The target was a BrxA/BrxB family bacilliredoxin from Chitinophaga, or possibly one domain of that protein.

Target sequence: MPYSPLLIKPFRDELTEVGVKELLTPADVDQFMDKPGFNILVINSVCGCAAGMARPAIRILMEGDKKPDNIASVFAGQDLDATARFRNYIADIPPSSPSIAFFKDKELIYFLPKHRIESRDAQSIANDMMGVMEEYA

Starting binder, a 72-residue minibinder: VSRRRFRREFLALARRFRRARRRGMSEGEARELFRAFRRFLRYLFGEKADRVLAELSDEELLRFMASFFRDV

Computed backbone of the complex, before any changes:
């Protein structure tokens, strides 16, 4: 079911170009989840609302003054094992892609599911994320 | 193009795709839908869209569109 690497490369590039580290394996996810501090994980997607809202919102955030300690992604529907591993860390939350998870010292403190991303524009989503960073980072 | 215009065009294409999937489409309707989607991808990704589109059969393009418009 994964698409070819060339087909989805632009969707990966949109995030890596602004400093998001791709987590491609379960081991990569475990290493990320073991990090202290304020960390963000983006569940990337081929969905159009990821293209129109989620990824642009991350760009706005990363162009700002205050940044998370670490920011990474898993690609739902593409990097299947890494995505499944991450979802086991947040098993209480129904699967949703795209989505954005926020951690402080390894604890999930905020979560933006797909429906809260697709109903808003990128600037509004970025404002939420900046508010979370201001409170917890 | 404004963020509101982007969303409007996205939803309009999603509606056209959903209708075509449910009811079938003529060769002309299919051609117009694919052309509209290709224009939309080119708007989003510029020249990178050409590489993506060149590698897809019509069946693969429909599957990609289904993922792109998922839950709309």
């Amino acid at each position: 079911m994964p698409y070819s690497p060339l087909l989805i490369k632009p969707f990966r590039d949109e995030l890596t170009e602004v400093g998001v580290k791709e987590l491609l394996t379960p081991a990569d996810v475990d290493q990320f989840m073991d990090k202290p501090g304020f960390n963000i994980l983006v569940i990337n997607s081929v969905c159009g609302c990821a293209a129109g809202m989620a990824r642009p919102a991350i760009r706005i955030l990363m162009e700002g003054d205050k940044k998370p300690d670490n920011i990474a992604s898993v690609f739902a529907g593409q990097d299947l094992d890494a995505t499944a591993r991450f979802r086991n860390y947040i098993a209480d939350i129904p699967p949703s892609s795209p989505s954005i998870a926020f951690f402080k010292d390894k604890e999930l403190i905020y979560f933006l599911p797909k429906h809260r991303i697709e109903s808003r524009d990128a600037q509004s989503i970025a404002n939420d994320m900046m508010g979370v960073m201001e409170e917890y980072a | 193009v404004s963020r509101r215009r982007f969303r409007r065009e996205f939803l309009a294409l999603a509606r056209r795709f959903r209708r075509a999937r449910r009811r079938g489409m003529s060769e002309g309707e299919a051609r117009e839908l694919f052309r509209a989607f290709r224009r939309f991808l080119r708007y989003l990704f510029g020249e990178k869209a050409d590489r993506v589109l060149a590698e897809l059969s019509d069946e693969e393009l429909l599957r990609f569109m289904a993922s792109f418009f998922r839950d709309v």

The site on the target combined an N-terminal patch (M1, P2, Y3, L6, L7, P10, F11 and E14), a glycine-rich stretch from V46 to R55, and an edge running from K114 to A122. The starting binder could not be placed on the target with confidence. Nothing here was measured: all structures and binding effects were computed. Each design was made from the best one so far, called the reference, and compared with it.

## Design 1: S67D

Binder S67, in helix 4, had no contacts that could be reliably assigned. S67D ranked higher and became the reference. The aspartate hydrogen-bonded to target Y3 and lay against target V46. A carboxylate is a good partner for a tyrosine hydroxyl, and this pairing probably helped the binder settle into a defined position.

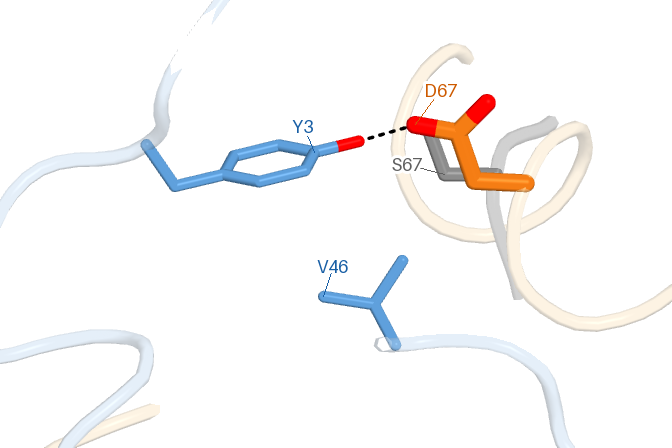
S67D beside target Y3 and V46, with the old side chain gray, the new one orange and target residues blue. Each close-up shows one of several predicted models, with close polar atoms joined by dashes; the text follows the consensus of the predictions, so the two can differ.

## Design 2: F45V/L56R/D67E

Binder F45, in helix 2, rested on target P10 and F11, loop residue L56 touched target L7, and D67 met target Y3 and V46. The design scored below the reference. Its placement became uncertain. Shrinking an aromatic, putting a charge near a leucine and lengthening the acid could each have contributed.

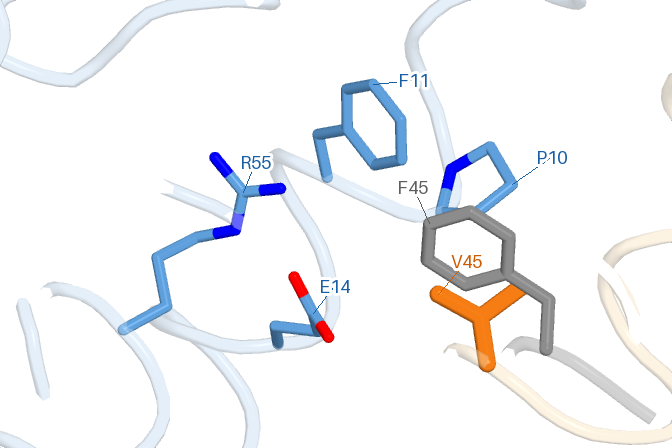
F45V with target P10, F11, E14 and R55.

## Design 3: D67M

D67M replaced only the aspartate that bonded to target Y3 and leaned on V46. The predicted effect was negative, and the complex no longer had a dependable geometry. Methionine offers a greasy surface but is a poor hydrogen-bond acceptor, which suggested that the polar link to Y3 mattered.

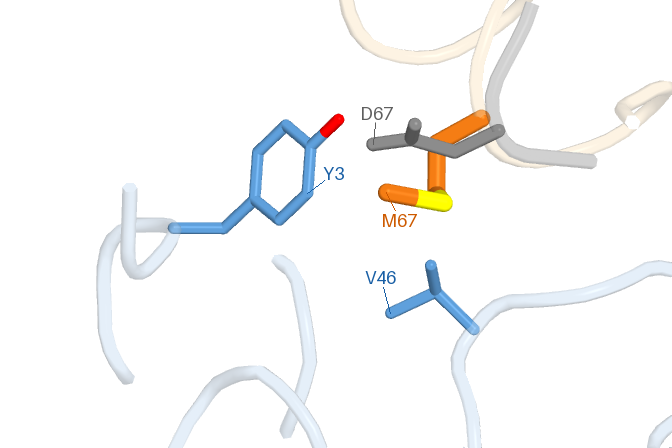
D67M near target Y3 and V46.

## Design 4: F68W

Binder F68, in helix 4, lay against target G48, and their backbones shared a hydrogen bond. F68W was predicted to bind worse. No reliable arrangement emerged. Glycine lets a partner come very close, and the larger indole may not have fitted at that distance.

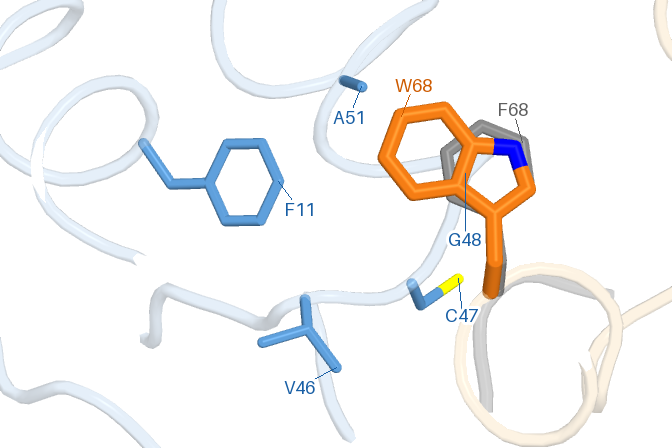
F68W with target F11, V46, C47, G48 and A51.

## Design 5: F45Y/A49Q/R70S

Binder F45 covered target P10 and F11, while A49, in helix 3, had no lasting contact. Loop residue R70 made a backbone hydrogen bond to target K114, with the two positive charges close together. This design ranked far higher and became the reference, carrying D67 with it.

Y45 kept the ring contacts, extended them to target E14, and hydrogen-bonded to target E14 and R55. Q49 bonded to the backbone of target L7 and lay against P10. S70 preserved the backbone bond to K114 without the like charge. Elsewhere, binder R7 and D67 gained packing with target M53 and Y3, respectively, while the salt bridge from binder R3 to target D121 and the packing of L56 against L7 were lost. Added hydrogen bonds and relief of repulsion were both plausible causes, but no mutation could be credited alone.

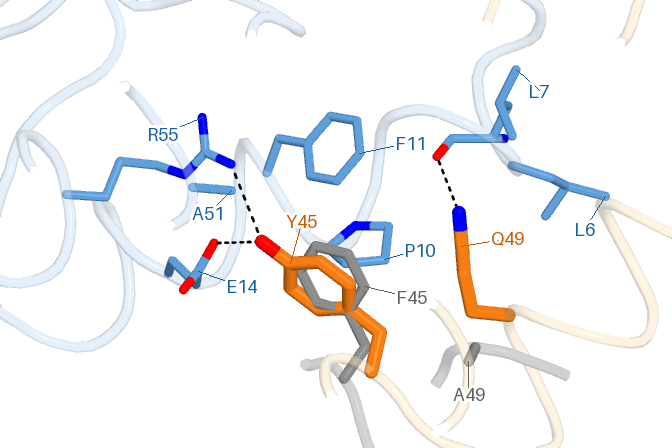
F45Y and A49Q with target L6, L7, P10, F11, E14, A51 and R55.

## Design 6: F6S/R7T/L56S

In helix 1, binder F6 covered target G52 and M53, and R7 lay along target M53 and S119, bonding to the S119 backbone. L56 only grazed target L7. The result was a large predicted loss. S6 made no persistent contact, T7 kept only M53, and S56 remained marginal. New contacts from binder F10 to target C49 and binder E60 to target Y3 and L7 apparently could not offset the shorter side chains on helix 1.

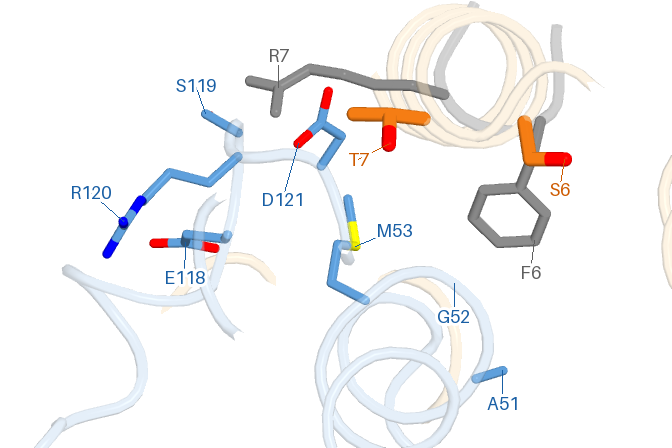
R7T and F6S with target A51, G52, M53 and E118 through D121.

## Design 7: F6M

F6M changed only the binder ring lying over target G52 and M53. It ranked lower. The methionine found no stable contact, so hydrophobicity alone seemed insufficient. A flat, rigid ring probably suited the exposed glycine backbone better than a flexible chain.

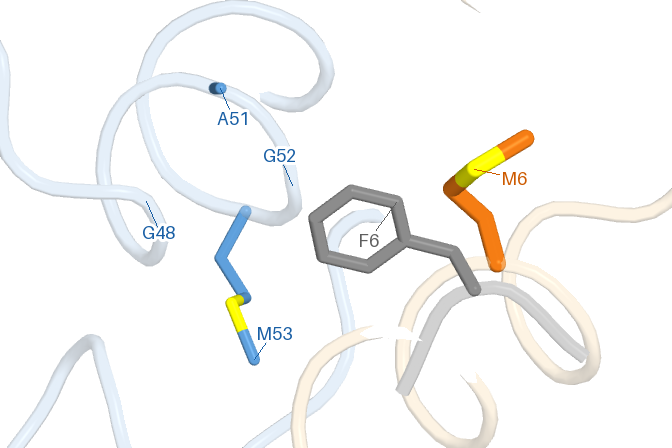
F6M near target G48, A51, G52 and M53.

## Design 8: D71H

Binder D71, in the C-terminal loop, only brushed target K114 and E118. D71H scored about level with the reference, which was retained. The histidine was just as peripheral, suggesting that the acid had contributed little.

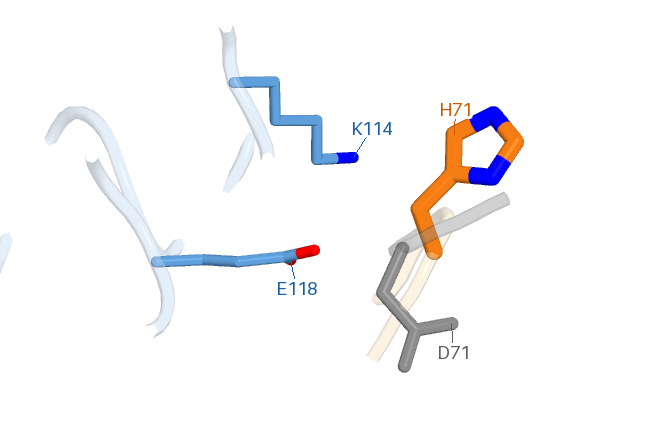
D71H near target K114 and E118.

## Design 9: V52L

Binder V52, in helix 3, nestled against target L6 and L7. With V52L the ranking was essentially unchanged, and valine stayed. Leucine touched the same residues, while Q49 lost its packing with target P10 and D67 its packing with Y3. Either aliphatic side chain seemed adequate for this leucine patch.

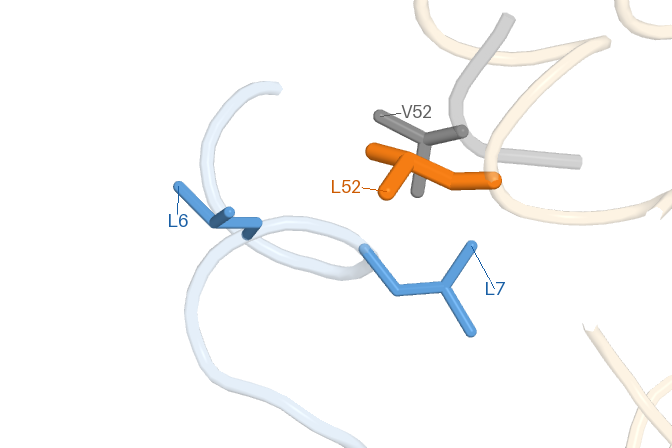
V52L with target L6 and L7.

## Design 10: F10L

Binder F10, in helix 1, sat against target G48. F10L scored below the reference. Leucine kept G48 and reached target M53, and contacts appeared from binder F68 to target C47 and A51 and from D71 to K114. However, D67 lost target V46, and S70 lost its bond to K114. The smaller residue may have shifted the binder's seating, although the contacts gave no clear explanation.

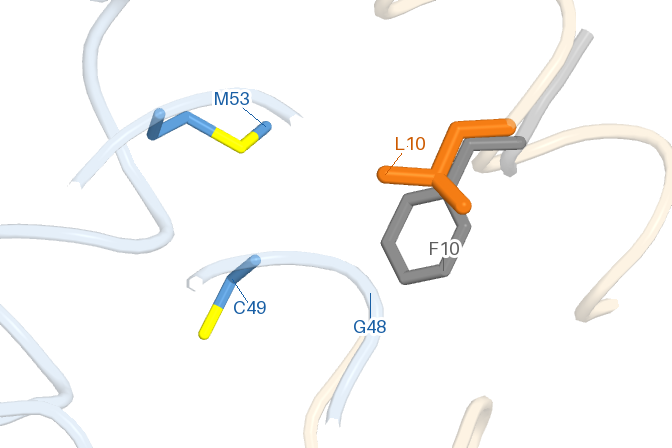
F10L with target G48, C49 and M53.

## Design 11: F10L/D67W/S70D

Binder F10 touched target G48, D67 engaged target Y3 and V46, and S70 bonded through its backbone to target K114. The predicted effect was strongly negative. The binder could no longer be positioned reliably. F10L had already been unfavorable alone, and a bulky indole in place of the carboxylate probably added to the cost. The part played by S70D was unresolved.

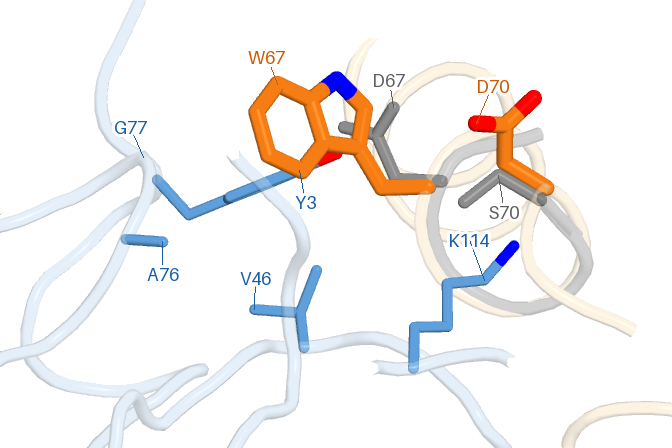
D67W and S70D with target Y3, V46, A76, G77 and K114.

## Design 12: F6Y

F6Y added a hydroxyl to the binder ring covering target G52 and M53. The predicted effect was neutral, so F6 was kept. Tyrosine preserved that packing and hydrogen-bonded to the backbone of target G48 and G52. Set beside the serine and methionine variants, this pointed to the ring as the useful feature. The new bonds may merely have repaid the cost of taking the hydroxyl out of water.

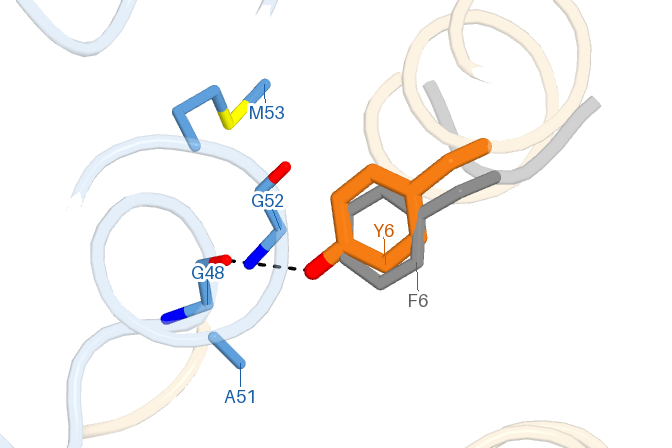
F6Y with target G48, A51, G52 and M53.

## Design 13: F6Y/Y45V/Q49M

Binder F6 covered target G52 and M53. Y45 lay across target P10, F11 and E14 and bonded to E14 and R55, while Q49 met P10 and the L7 backbone. This design was predicted to bind far worse.

V45 hardly reached its former neighbors, and M49 touched P10 and F11 but made no hydrogen bond. Y6 contacted G52 and bonded to G48. Binder L53, D67 and S70 lost their links to target L7, V46 and K114, respectively, although D71 gained a salt bridge to K114. Since F6Y alone had been neutral, the damage most likely came from position 45, position 49 or both.

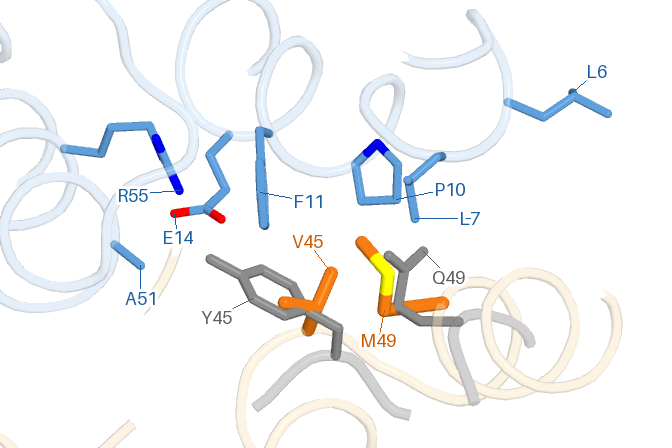
Y45V and Q49M with target L6, L7, P10, F11, E14, A51 and R55.

## Design 14: L53K/R63Y/D67E

Binder L53, in helix 3, touched target L7. R63, in helix 4, lay along target M1 and Y3 and hydrogen-bonded to both, and D67 engaged Y3 and V46. The design ranked far lower.

K53 still touched L7 and E67 kept the aspartate's contacts, but Y63 retained only the packing. Binder R7 lost its packing with target M53, while L56 gained target L7, F68 gained target A51, and D71 formed a salt bridge with K114. The missing bonds at the target's N-terminus and a charge beside L7 were likely costs, though a penalty from the longer acid could not be excluded.

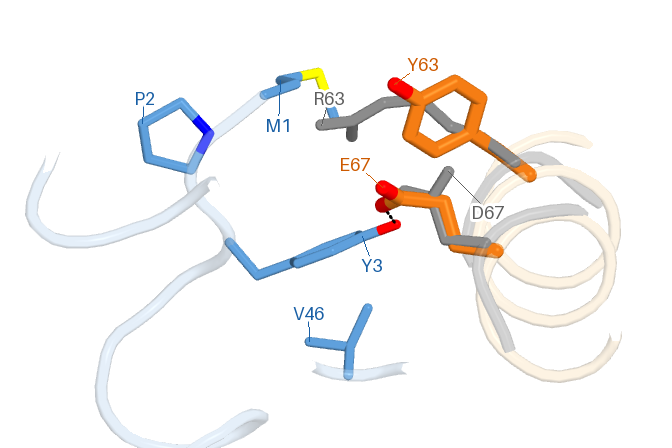
D67E and R63Y with target M1, P2, Y3 and V46.

## Design 15: R7H

Binder R7 ran along target M53 and S119 and bonded to the S119 backbone. R7H brought no clear predicted gain or loss and was not carried forward. Histidine only skimmed M53, while the salt bridge from binder R3 to target D121 and the L56 contact with L7 returned. Either these compensated or the arginine's contacts were worth little.

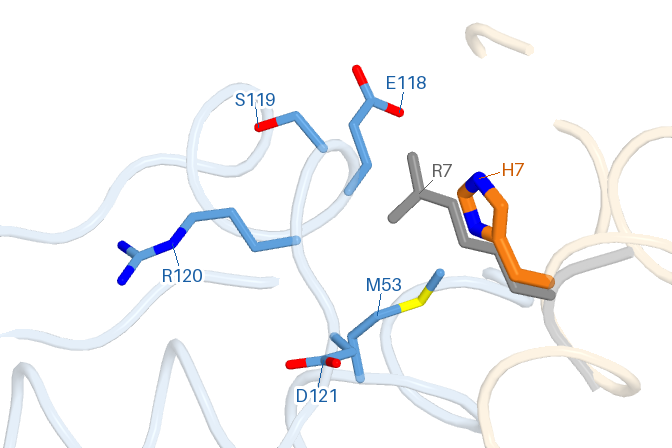
R7H near target M53 and E118 through D121.

## Design 16: Q49T/R63E/F68S

Binder Q49 met target L7 and P10, R63 held target M1 and Y3, and F68 lay against target G48. The design scored far below the reference, and its placement was no longer trustworthy. Shortening the amide, reversing a charge and removing a ring probably disturbed several anchors at once, in unknown proportions.

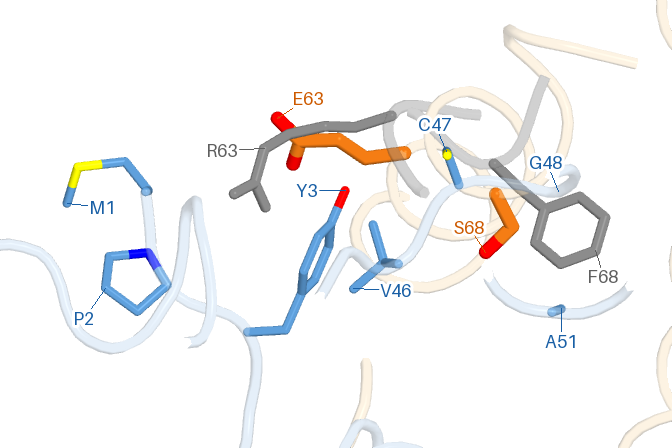
F68S and R63E with target M1, P2, Y3, V46, C47, G48 and A51.

## Design 17: D71N

D71N neutralized the binder acid at the fringe of target K114 and E118. It ranked about the same, and the reference stood. Like histidine, asparagine made only glancing contact, consistent with a tolerant position.

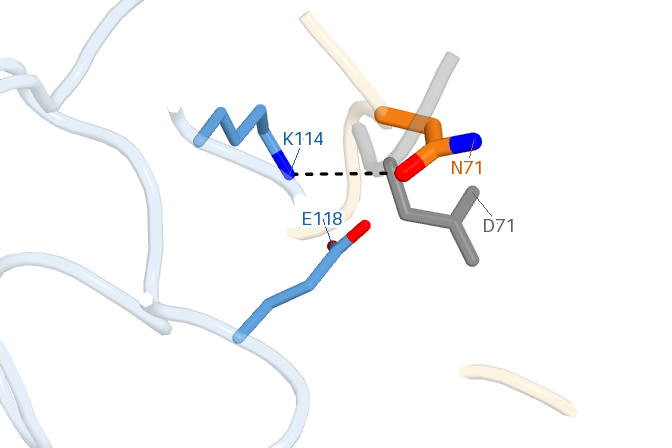
D71N near target K114 and E118.

## The best design and what the target wanted

The best was design 5, carrying F45Y/A49Q/S67D/R70S relative to the start. It ranked far above the starting binder and had a confidently predicted interface.

Final sequence: VSRRRFRREFLALARRFRRARRRGMSEGEARELFRAFRRFLRYLYGEKQDRVLAELSDEELLRFMADFFSDV

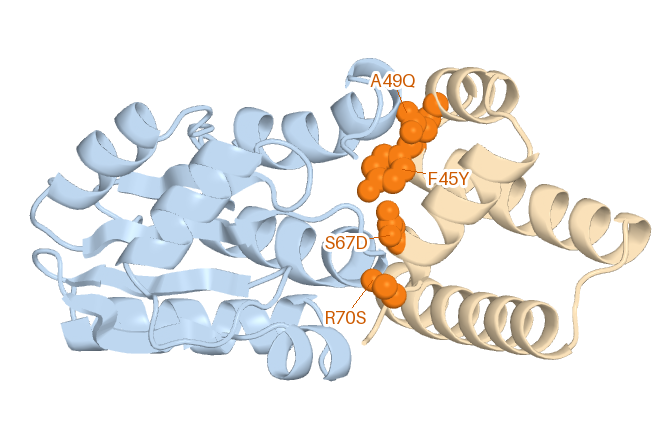
The whole final complex, with the target pale blue, the binder pale orange and side chains that differ from the start as orange spheres.

The predictions favored aromatic rings over the target's glycine-rich stretch: phenylalanine or tyrosine at binder position 6, and phenylalanine at 10 and 68. On the N-terminal patch, binder V52 and L53 covered the target leucines and F64 lay against target Y3, L7 and F11. Leucine served equally at 52, and position 64 was never varied.

Around that hydrophobic contact, the predictions favored well-placed hydrogen-bonding groups. The clearest case was binder D67, facing target Y3. Support for Y45 toward target E14 and R55, Q49 toward the L7 backbone, R63 at the target's N-terminus and an uncharged S70 beside K114 came only from combined mutations. Binder positions 7 and 71 tolerated the single substitutions tried.

The predictions argued against methionine at binder position 6 or 67, leucine at 10, tryptophan at 68, and combinations that stripped the rings or hydrogen bonds from positions 45, 49 and 63.